# Designing a nanobody against a FERM domain-containing protein

Target, a FERM domain-containing protein: MTRTETLRVQRYLREKFGNEDFNVKERRPSDGTAEVLLDDEFIGVVYRDEDDGEVSFAFHMTILDMDLPSTS

Starting nanobody, numbered sequentially like the target: EVQLVESGGGVVQPGGSLRLSCAASGSTSNINDMAWYRQAPGKQRELVALIASPGFIKSADSVKGRFTISRVNAKDTVYLQMNSLRPEDTALYYCYMDLVRRGSPDEYWGQGTLVTVSS

A model of the two together, with the target as the first chain:
């Protein structure tokens, strides 16, 4: 993903969820993907997809059972 | 600890085929994506192909139509089928896996398997 695309996705997430603590940064090495952080914690990956000249960005967030908060 | 073991590299003639495989050992809960990268002498490491859940696949333009990445859902294993090999495909091929972990990505790299395409 370009730097411009990364910043636009970051702005979209911040506006969509009402939260300025979303940060999107390019992965290393650059592979058309970006990491999504919330409060400096990794929460998922954005994949740039291009199909028939149409560009989209898929945000994948996997929530581990071990990371779910306890009820106590 | 997760360890990645590549296999399938070797010497092949132009136009030939090889199949690379990479298996993860250890605890491998919730793999986010798997990929193959390559690095030729004196060049930067580049993405060859990536596969992510749910079935997202991305390949470098230089290998499209010739290389196919795949995974086996019941195994933590990723394959790279390489067809119509060219001398410029000669490189050390690295397996990559990204496991989902709270706080930071948990990235693993294999040691590499050498592919040599020469007559």
């Amino acid at each position: 993903m370009t730097r411009t695309e990364t910043l636009r996705v970051q702005r979209y997430l911040r506006e969509k969820f009402g939260n300025e603590d979303f940060n999107v940064k390019e992965r290393r090495p650059s592979d058309g993907t970006a990491e999504v952080l919330l409060d400096d914690e990794f929460i998922g990956v954005v994949y740039r997809d291009e199909d028939d000249g149409e560009v989209s960005f898929a945000f994948h967030m996997t929530i581990l059972d071990m990371d779910l908060p306890s009820t106590s | 600890e997760v360890q990645l073991v590549e296999s399938g590299g070797g010497v092949v003639q132009p136009g030939g085929s090889l199949r690379l495989s990479c298996a993860a050992s250890g605890s491998t809960s919730n793999i986010n994506d798997m990929a193959w990268y390559r690095q030729a002498p004196g060049k930067q490491r580049e993405l060859v192909a990536l596969i992510a859940s749910p079935g997202f696949i991305k390949s470098a333009d230089s290998v499209k139509g010739r290389f196919t990445i795949s995974r086996v859902n019941a195994k933590d294993t990723v394959y790279l089928q390489m067809n119509s090999l060219r001398p410029e495909d000669t490189a050390l091929y690295y397996c990559y896996m990204d496991l989902v972990r709270r706080g930071s990505p948990d990235e693993y790299w294999g040691q590499g398997t050498l592919v040599t395409v020469s007559s």

All structures and effects on binding described here come from computation rather than from experiment.

## L50G

What happens when the nanobody's L50, in CDR2, becomes glycine?

Prediction: The variant ranks worse, and the starting sequence remains the working design. Glycine removes a hydrophobic side chain and loosens the backbone, but neither sequence settles into a reliable pose, so contacts cannot explain the result.

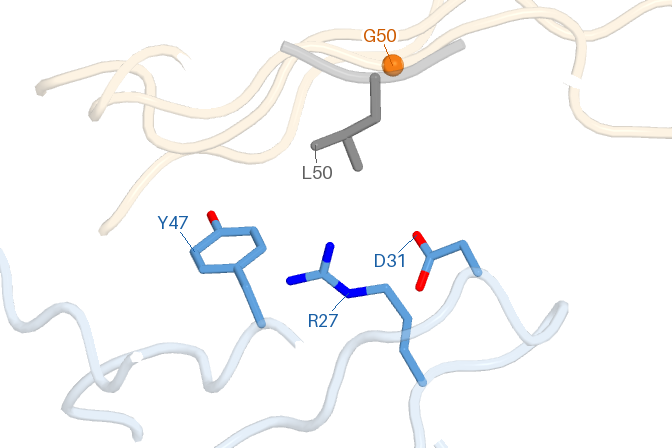
L50G near target R27, D31 and Y47, with the old side chain gray, the new one orange and target residues blue. Each close-up shows one of several predicted models, with close polar atoms joined by dashes; the discussion ignores those that don't recur across predictions.

## E107I

How does the nanobody fare with isoleucine in place of E107 in CDR3?

Prediction: It ranks about the same, and the mutation is not kept. An acid gives way to a branched hydrocarbon, but the placement on the target stays too uncertain to assign contacts.

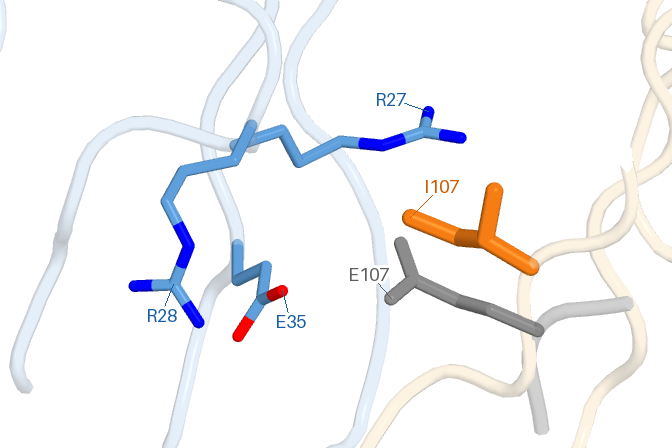
E107I with target R27, R28 and E35.

## P105M

What is the effect of replacing the nanobody's CDR3 proline, P105, with methionine?

Prediction: Predicted affinity rises, and P105M enters the working design. A credible pose now appears, with M105 resting against target R27, E35 and F42. Its flexible, nonpolar chain plausibly suits the aromatic ring and the hydrocarbon stems of the charged residues. Removing proline may also let the loop adopt a better shape.

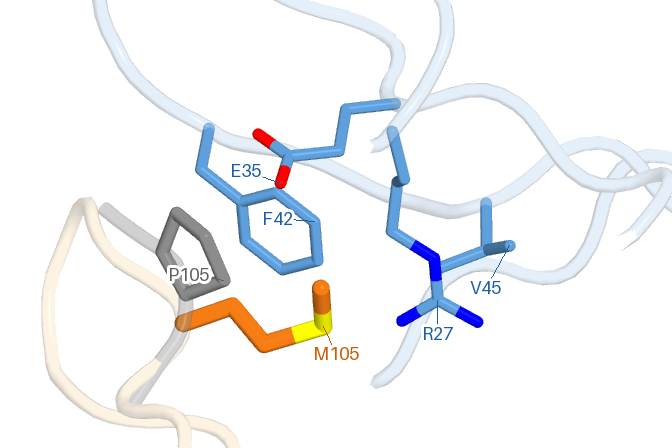
P105M with target R27, E35, F42 and V45.

## E107R

What follows from reversing the charge at the nanobody's CDR3 position 107?

Prediction: The ranking holds steady, so E107 stays. The glutamate lies near the like-charged target E35. Arginine forms a salt bridge with that acid but approaches the positive target R27, apparently exchanging one repulsion for another. Binder M105 also loses its packing against both residues.

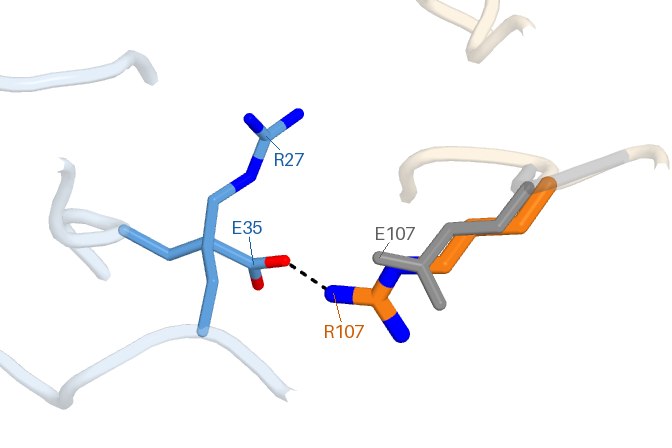
E107R with target R27 and E35.

## F56Y

How does adding a hydroxyl to the nanobody's F56, in CDR2, affect the design?

Prediction: The calculation shows no clear preference, and F56 is retained. Phenylalanine lies against target Y47 and D49. Tyrosine packs against target Y47 and R48 and hydrogen-bonds to the R48 backbone, a new polar contact that brings no evident advantage.

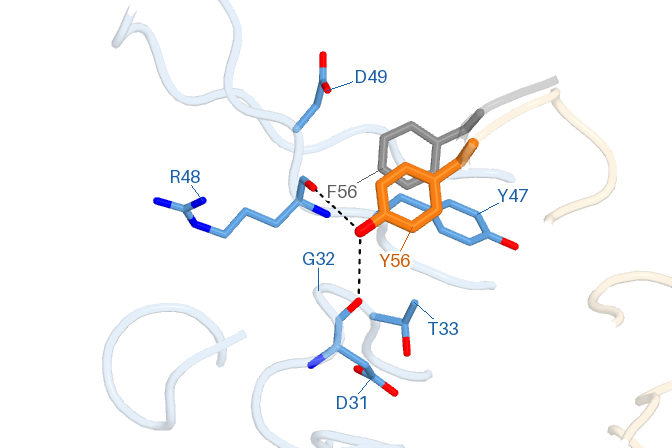
F56Y with target Y47, R48 and D49.

## F56I

What if the same CDR2 phenylalanine becomes isoleucine?

Prediction: Predicted affinity is essentially unchanged, and the working design keeps F56. Isoleucine still touches target Y47 but no longer D49. Nearby, binder K58 trades packing against target D31 for a hydrogen bond to the target R48 backbone. An aromatic ring seems dispensable here.

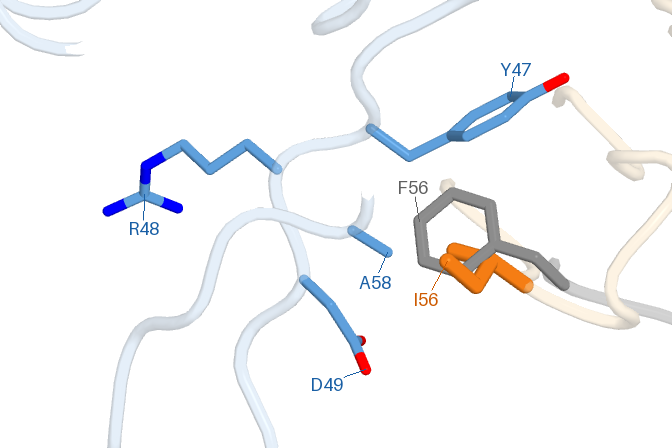
F56I with target Y47, R48 and D49.

## D98R/R102I

What happens when the nanobody's CDR3 takes arginine at 98 and isoleucine at 102 together?

Prediction: The pair ranks level with the working design and is set aside. D98 has a salt bridge with target R27, whereas R98 faces that positive charge while hydrogen-bonding to target T33 and packing against V45. At 102, packing against target M66 and a salt bridge with D67 give way to nonpolar contacts with I43 and M61.

Binder R101 and E107 pick up the salt bridges to target D67 and R27, respectively, while binder D33 loses its own to R27. Gains and losses may cancel, but the two mutations cannot be judged separately.

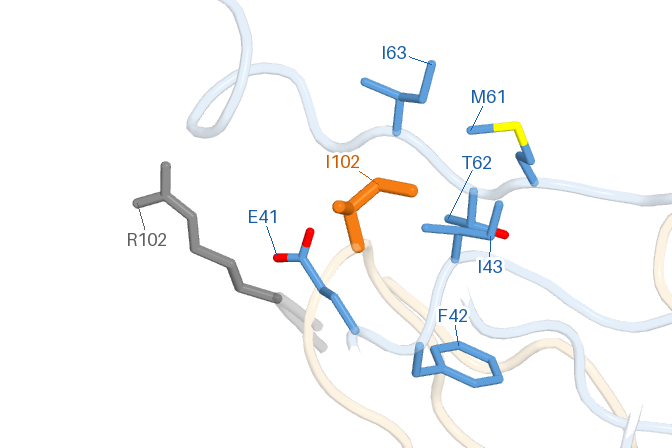
R102I, with the old binder overlaid on the new pose, near target I43, M61 and T62.

## F56W

How does the larger ring system of tryptophan fare at the nanobody's CDR2 position 56?

Prediction: The ranking barely moves, and F56 stays. Tryptophan keeps the contacts with target Y47 and D49 and extends to T33 and R48. Every residue tried here touches target Y47, and covering more surface appears to add little.

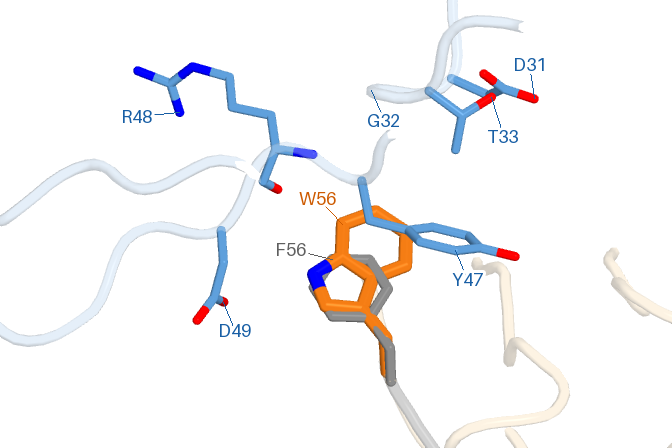
F56W with target T33, Y47, R48 and D49.

## D33E/P54I

What comes of lengthening the nanobody's D33 in CDR1 to glutamate while changing P54 in CDR2 to isoleucine?

Prediction: The variant is neither favored nor disfavored, and neither mutation is kept. E33 preserves the salt bridge with target R27, but loses aspartate's hydrogen bond and packing with Y47 and approaches the negative target D31. I54 keeps proline's contact with target H60 and adds Y47, which may compensate.

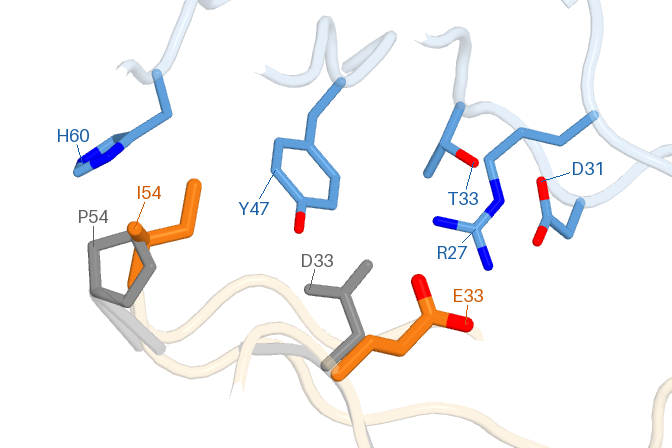
D33E/P54I with target R27, D31, Y47 and H60.

## N32Q

What does one extra methylene do at the nanobody's N32, in CDR1?

Prediction: The calculation favors N32Q, which joins P105M in the working design. Asparagine hydrogen-bonds to target Y47. Glutamine keeps that bond, adds others to target T62 and the H60 backbone, and packs against V45. The longer reach probably lets the amide satisfy polar groups across this strand surface.

The surroundings adjust too. Binder L50 meets target Y47, binder K58 hydrogen-bonds to the backbones of target D31 and R48, and binder D33 loses its salt bridge with target R27.

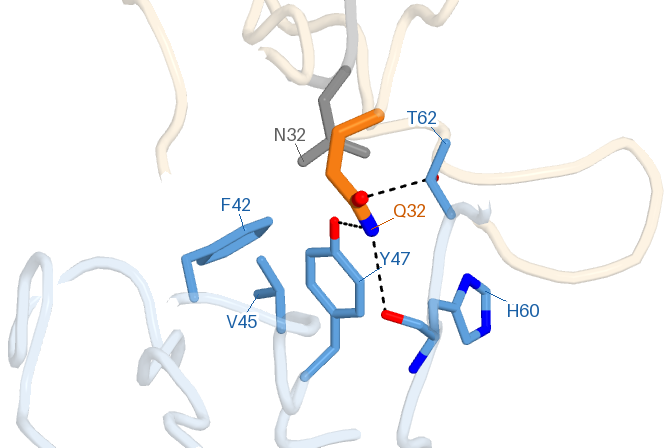
N32Q with target V45, Y47, H60 and T62.

## D33Y

How does the design respond to tyrosine in place of the nanobody's CDR1 residue D33?

Prediction: Predicted affinity falls, so D33 stays. Both side chains pack against target Y47, but only aspartate hydrogen-bonds to it. New contacts from binder Y96 to target R27 and binder M105 to target E35 do not make up the difference. The lost bond may contribute, although D33E/P54I loses it without penalty, so added bulk or lost charge may matter as well.

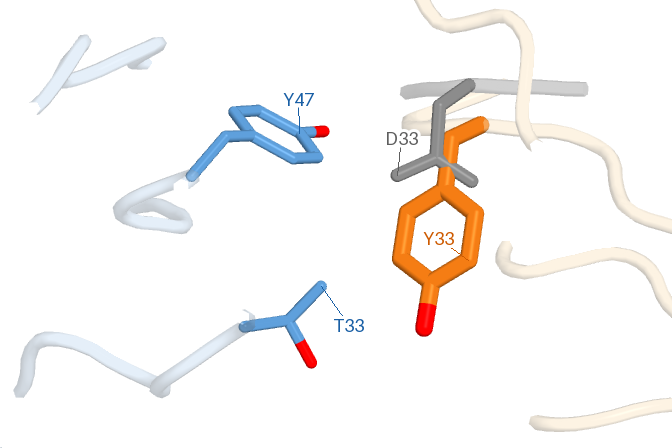
D33Y with target T33 and Y47.

## M105Y

What happens when tyrosine replaces the nanobody's M105 in CDR3?

Prediction: The two rank alike, and methionine is retained. M105 now sits against target R27, F42 and V45. Tyrosine keeps R27 and F42, leaves V45, and both packs against and hydrogen-bonds to target E35. A salt bridge with target R27 passes from binder E107 to binder D33. Either sizeable side chain seems able to cover target F42.

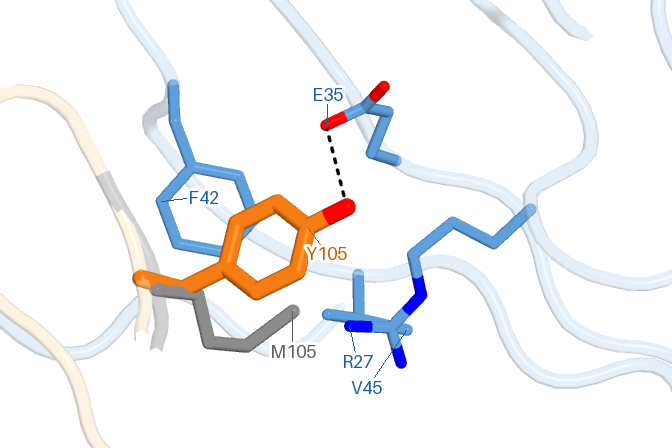
M105Y with target R27, E35, F42 and V45.

## D98R

What is the effect of changing the nanobody's CDR3 residue D98 to arginine on its own?

Prediction: The variant ranks better and becomes the working design. Position 98 gives up its salt bridge with target R27 and now lies near that like charge, but gains a salt bridge with target E35 and packing against V45. Arginine's long stem and charged tip plausibly suit this pairing of a nonpolar residue and an acid. Elsewhere, binder Q44 meets target P29, while binder Y96 lets go of target R28.

In D98R/R102I, R98 makes no bridge to target E35. That variant also lacks Q32, so R102I cannot be singled out as the cause of the different outcome.

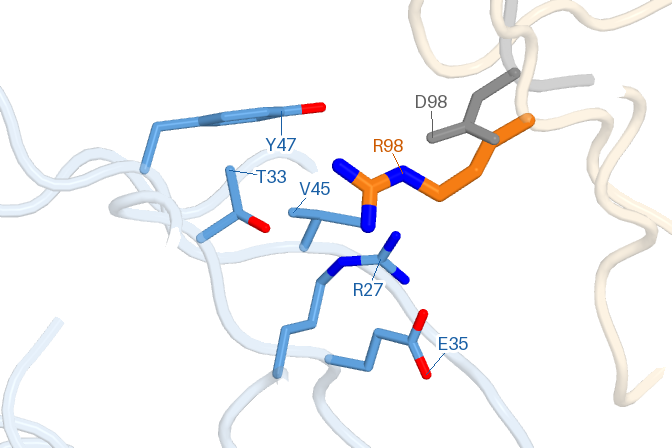
D98R with target R27, E35 and V45.

## A52T/R102Q

How does the nanobody fare with threonine at CDR2 position 52 and glutamine at CDR3 position 102?

Prediction: Predicted affinity rises, and both mutations are carried forward. A52 touches target Y47; threonine keeps that contact and also packs against and hydrogen-bonds to target H60. Q102 preserves arginine's packing against target M66 and replaces the salt bridge to D67 with a hydrogen bond. Both new side chains offer a polar group alongside some packing surface, but either or both could account for the gain.

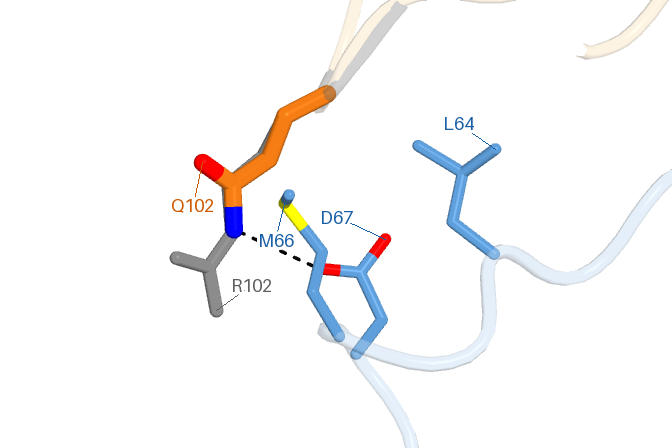
R102Q with target L64, M66 and D67.

## V100L

What follows when the nanobody's V100, in CDR3, grows to leucine?

Prediction: V100L is disfavored by the calculation, and valine stays. Both residues pack against target F42, T62 and L64, so the extra carbon finds no new partner. Meanwhile, binder T52 loses its hydrogen bond to target H60, and binder Q102 its packing against target M66. Leucine may fit this patch less well and nudge the loops out of place.

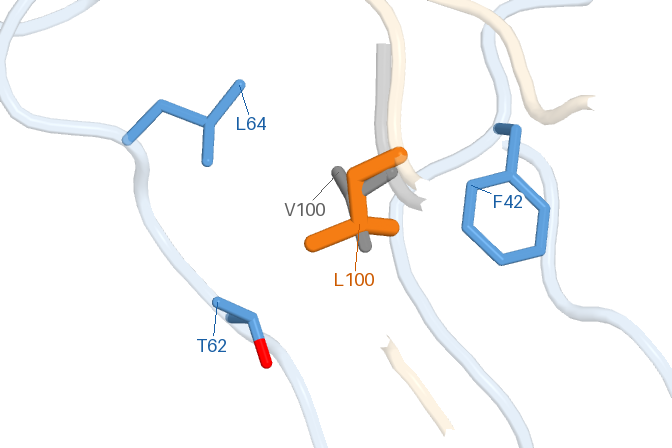
V100L with target F42, T62 and L64.

## L50N

What does asparagine do in place of the nanobody's L50 in CDR2?

Prediction: The design ranks worse, so L50 is retained. Leucine packs against target Y47, which asparagine only grazes, and binder Q102 loses contact with target M66. Together with L50G, this suggests that the position needs hydrophobic bulk, whether to cover the tyrosine ring or to support the nanobody's own structure.

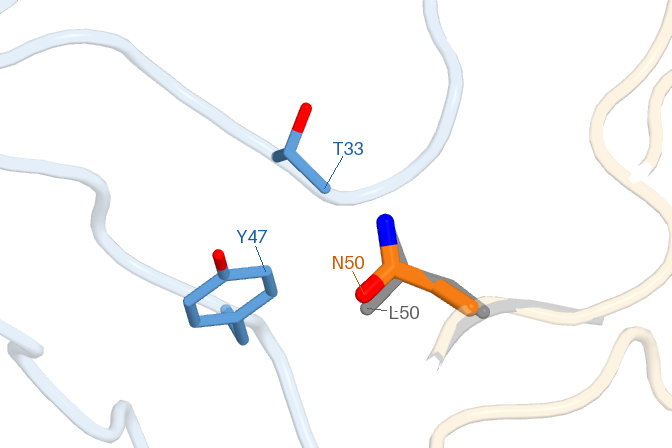
L50N with target T33 and Y47.

## S53N/P54T

What happens when the nanobody's neighboring CDR2 residues S53 and P54 become asparagine and threonine?

Prediction: Predicted affinity stays about level, and neither mutation is adopted. Serine has no persistent partner, whereas N53 hydrogen-bonds to target T62. Position 54 only brushes target H60 before and after. Binder T52 loses its hydrogen bond to target H60, so one polar contact may simply replace another.

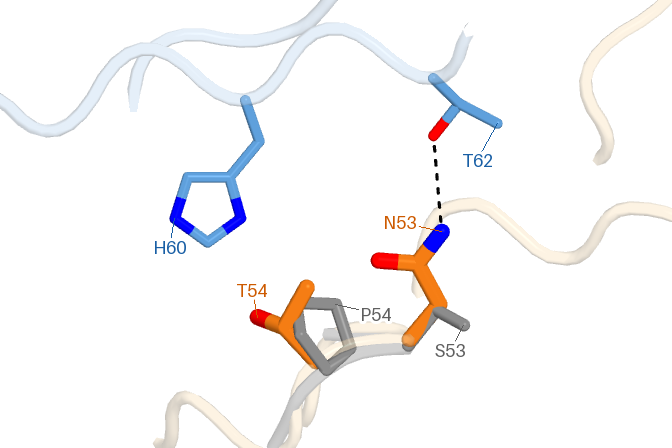
S53N/P54T with target H60 and T62.

## N32Q/A52T/D98R/R102Q/P105M

The best design carries these five mutations. It ranks far better than the starting nanobody and has a confidently predicted interface.

Final sequence: EVQLVESGGGVVQPGGSLRLSCAASGSTSNIQDMAWYRQAPGKQRELVALITSPGFIKSADSVKGRFTISRVNAKDTVYLQMNSLRPEDTALYYCYMRLVRQGSMDEYWGQGTLVTVSS

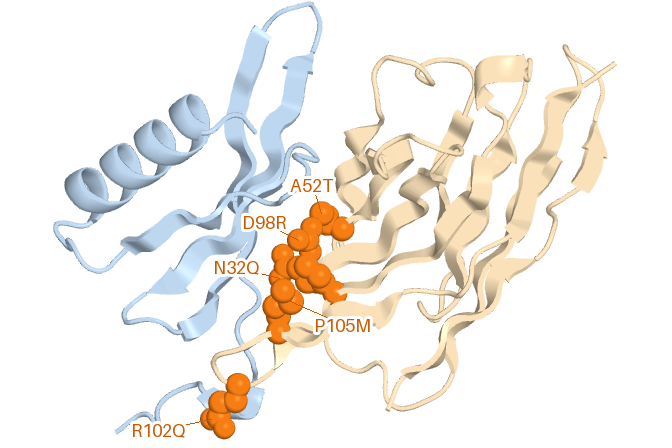
The final complex, with the target pale blue, the binder pale orange and side chains that differ from the start as orange spheres.

## What this target wants from a binder

The predictions favor a mix of nonpolar packing and well-placed hydrogen bonds around target Y47, H60 and T62. Binder position 32 does well with glutamine, long enough to reach all three. Position 33 suits aspartate, and position 50 a hydrophobic leucine against target Y47. Threonine at 52 engages target H60, though it is tested only together with R102Q. Binder position 56 accepts phenylalanine, tyrosine, tryptophan or isoleucine about equally.

In CDR3, the calculation favors compact valine at 100 against target F42, T62 and L64, and methionine or tyrosine at 105 against target F42. Arginine at 98 is favored when it reaches target E35 and V45. Glutamine at 102 can meet target M66 and D67 without a positive charge. Because target R27 and E35 lie close together, reversing the charge at binder position 107 brings no predicted gain.

The predictions argue against glycine or asparagine at binder position 50, tyrosine at 33, leucine at 100 and the original proline at 105.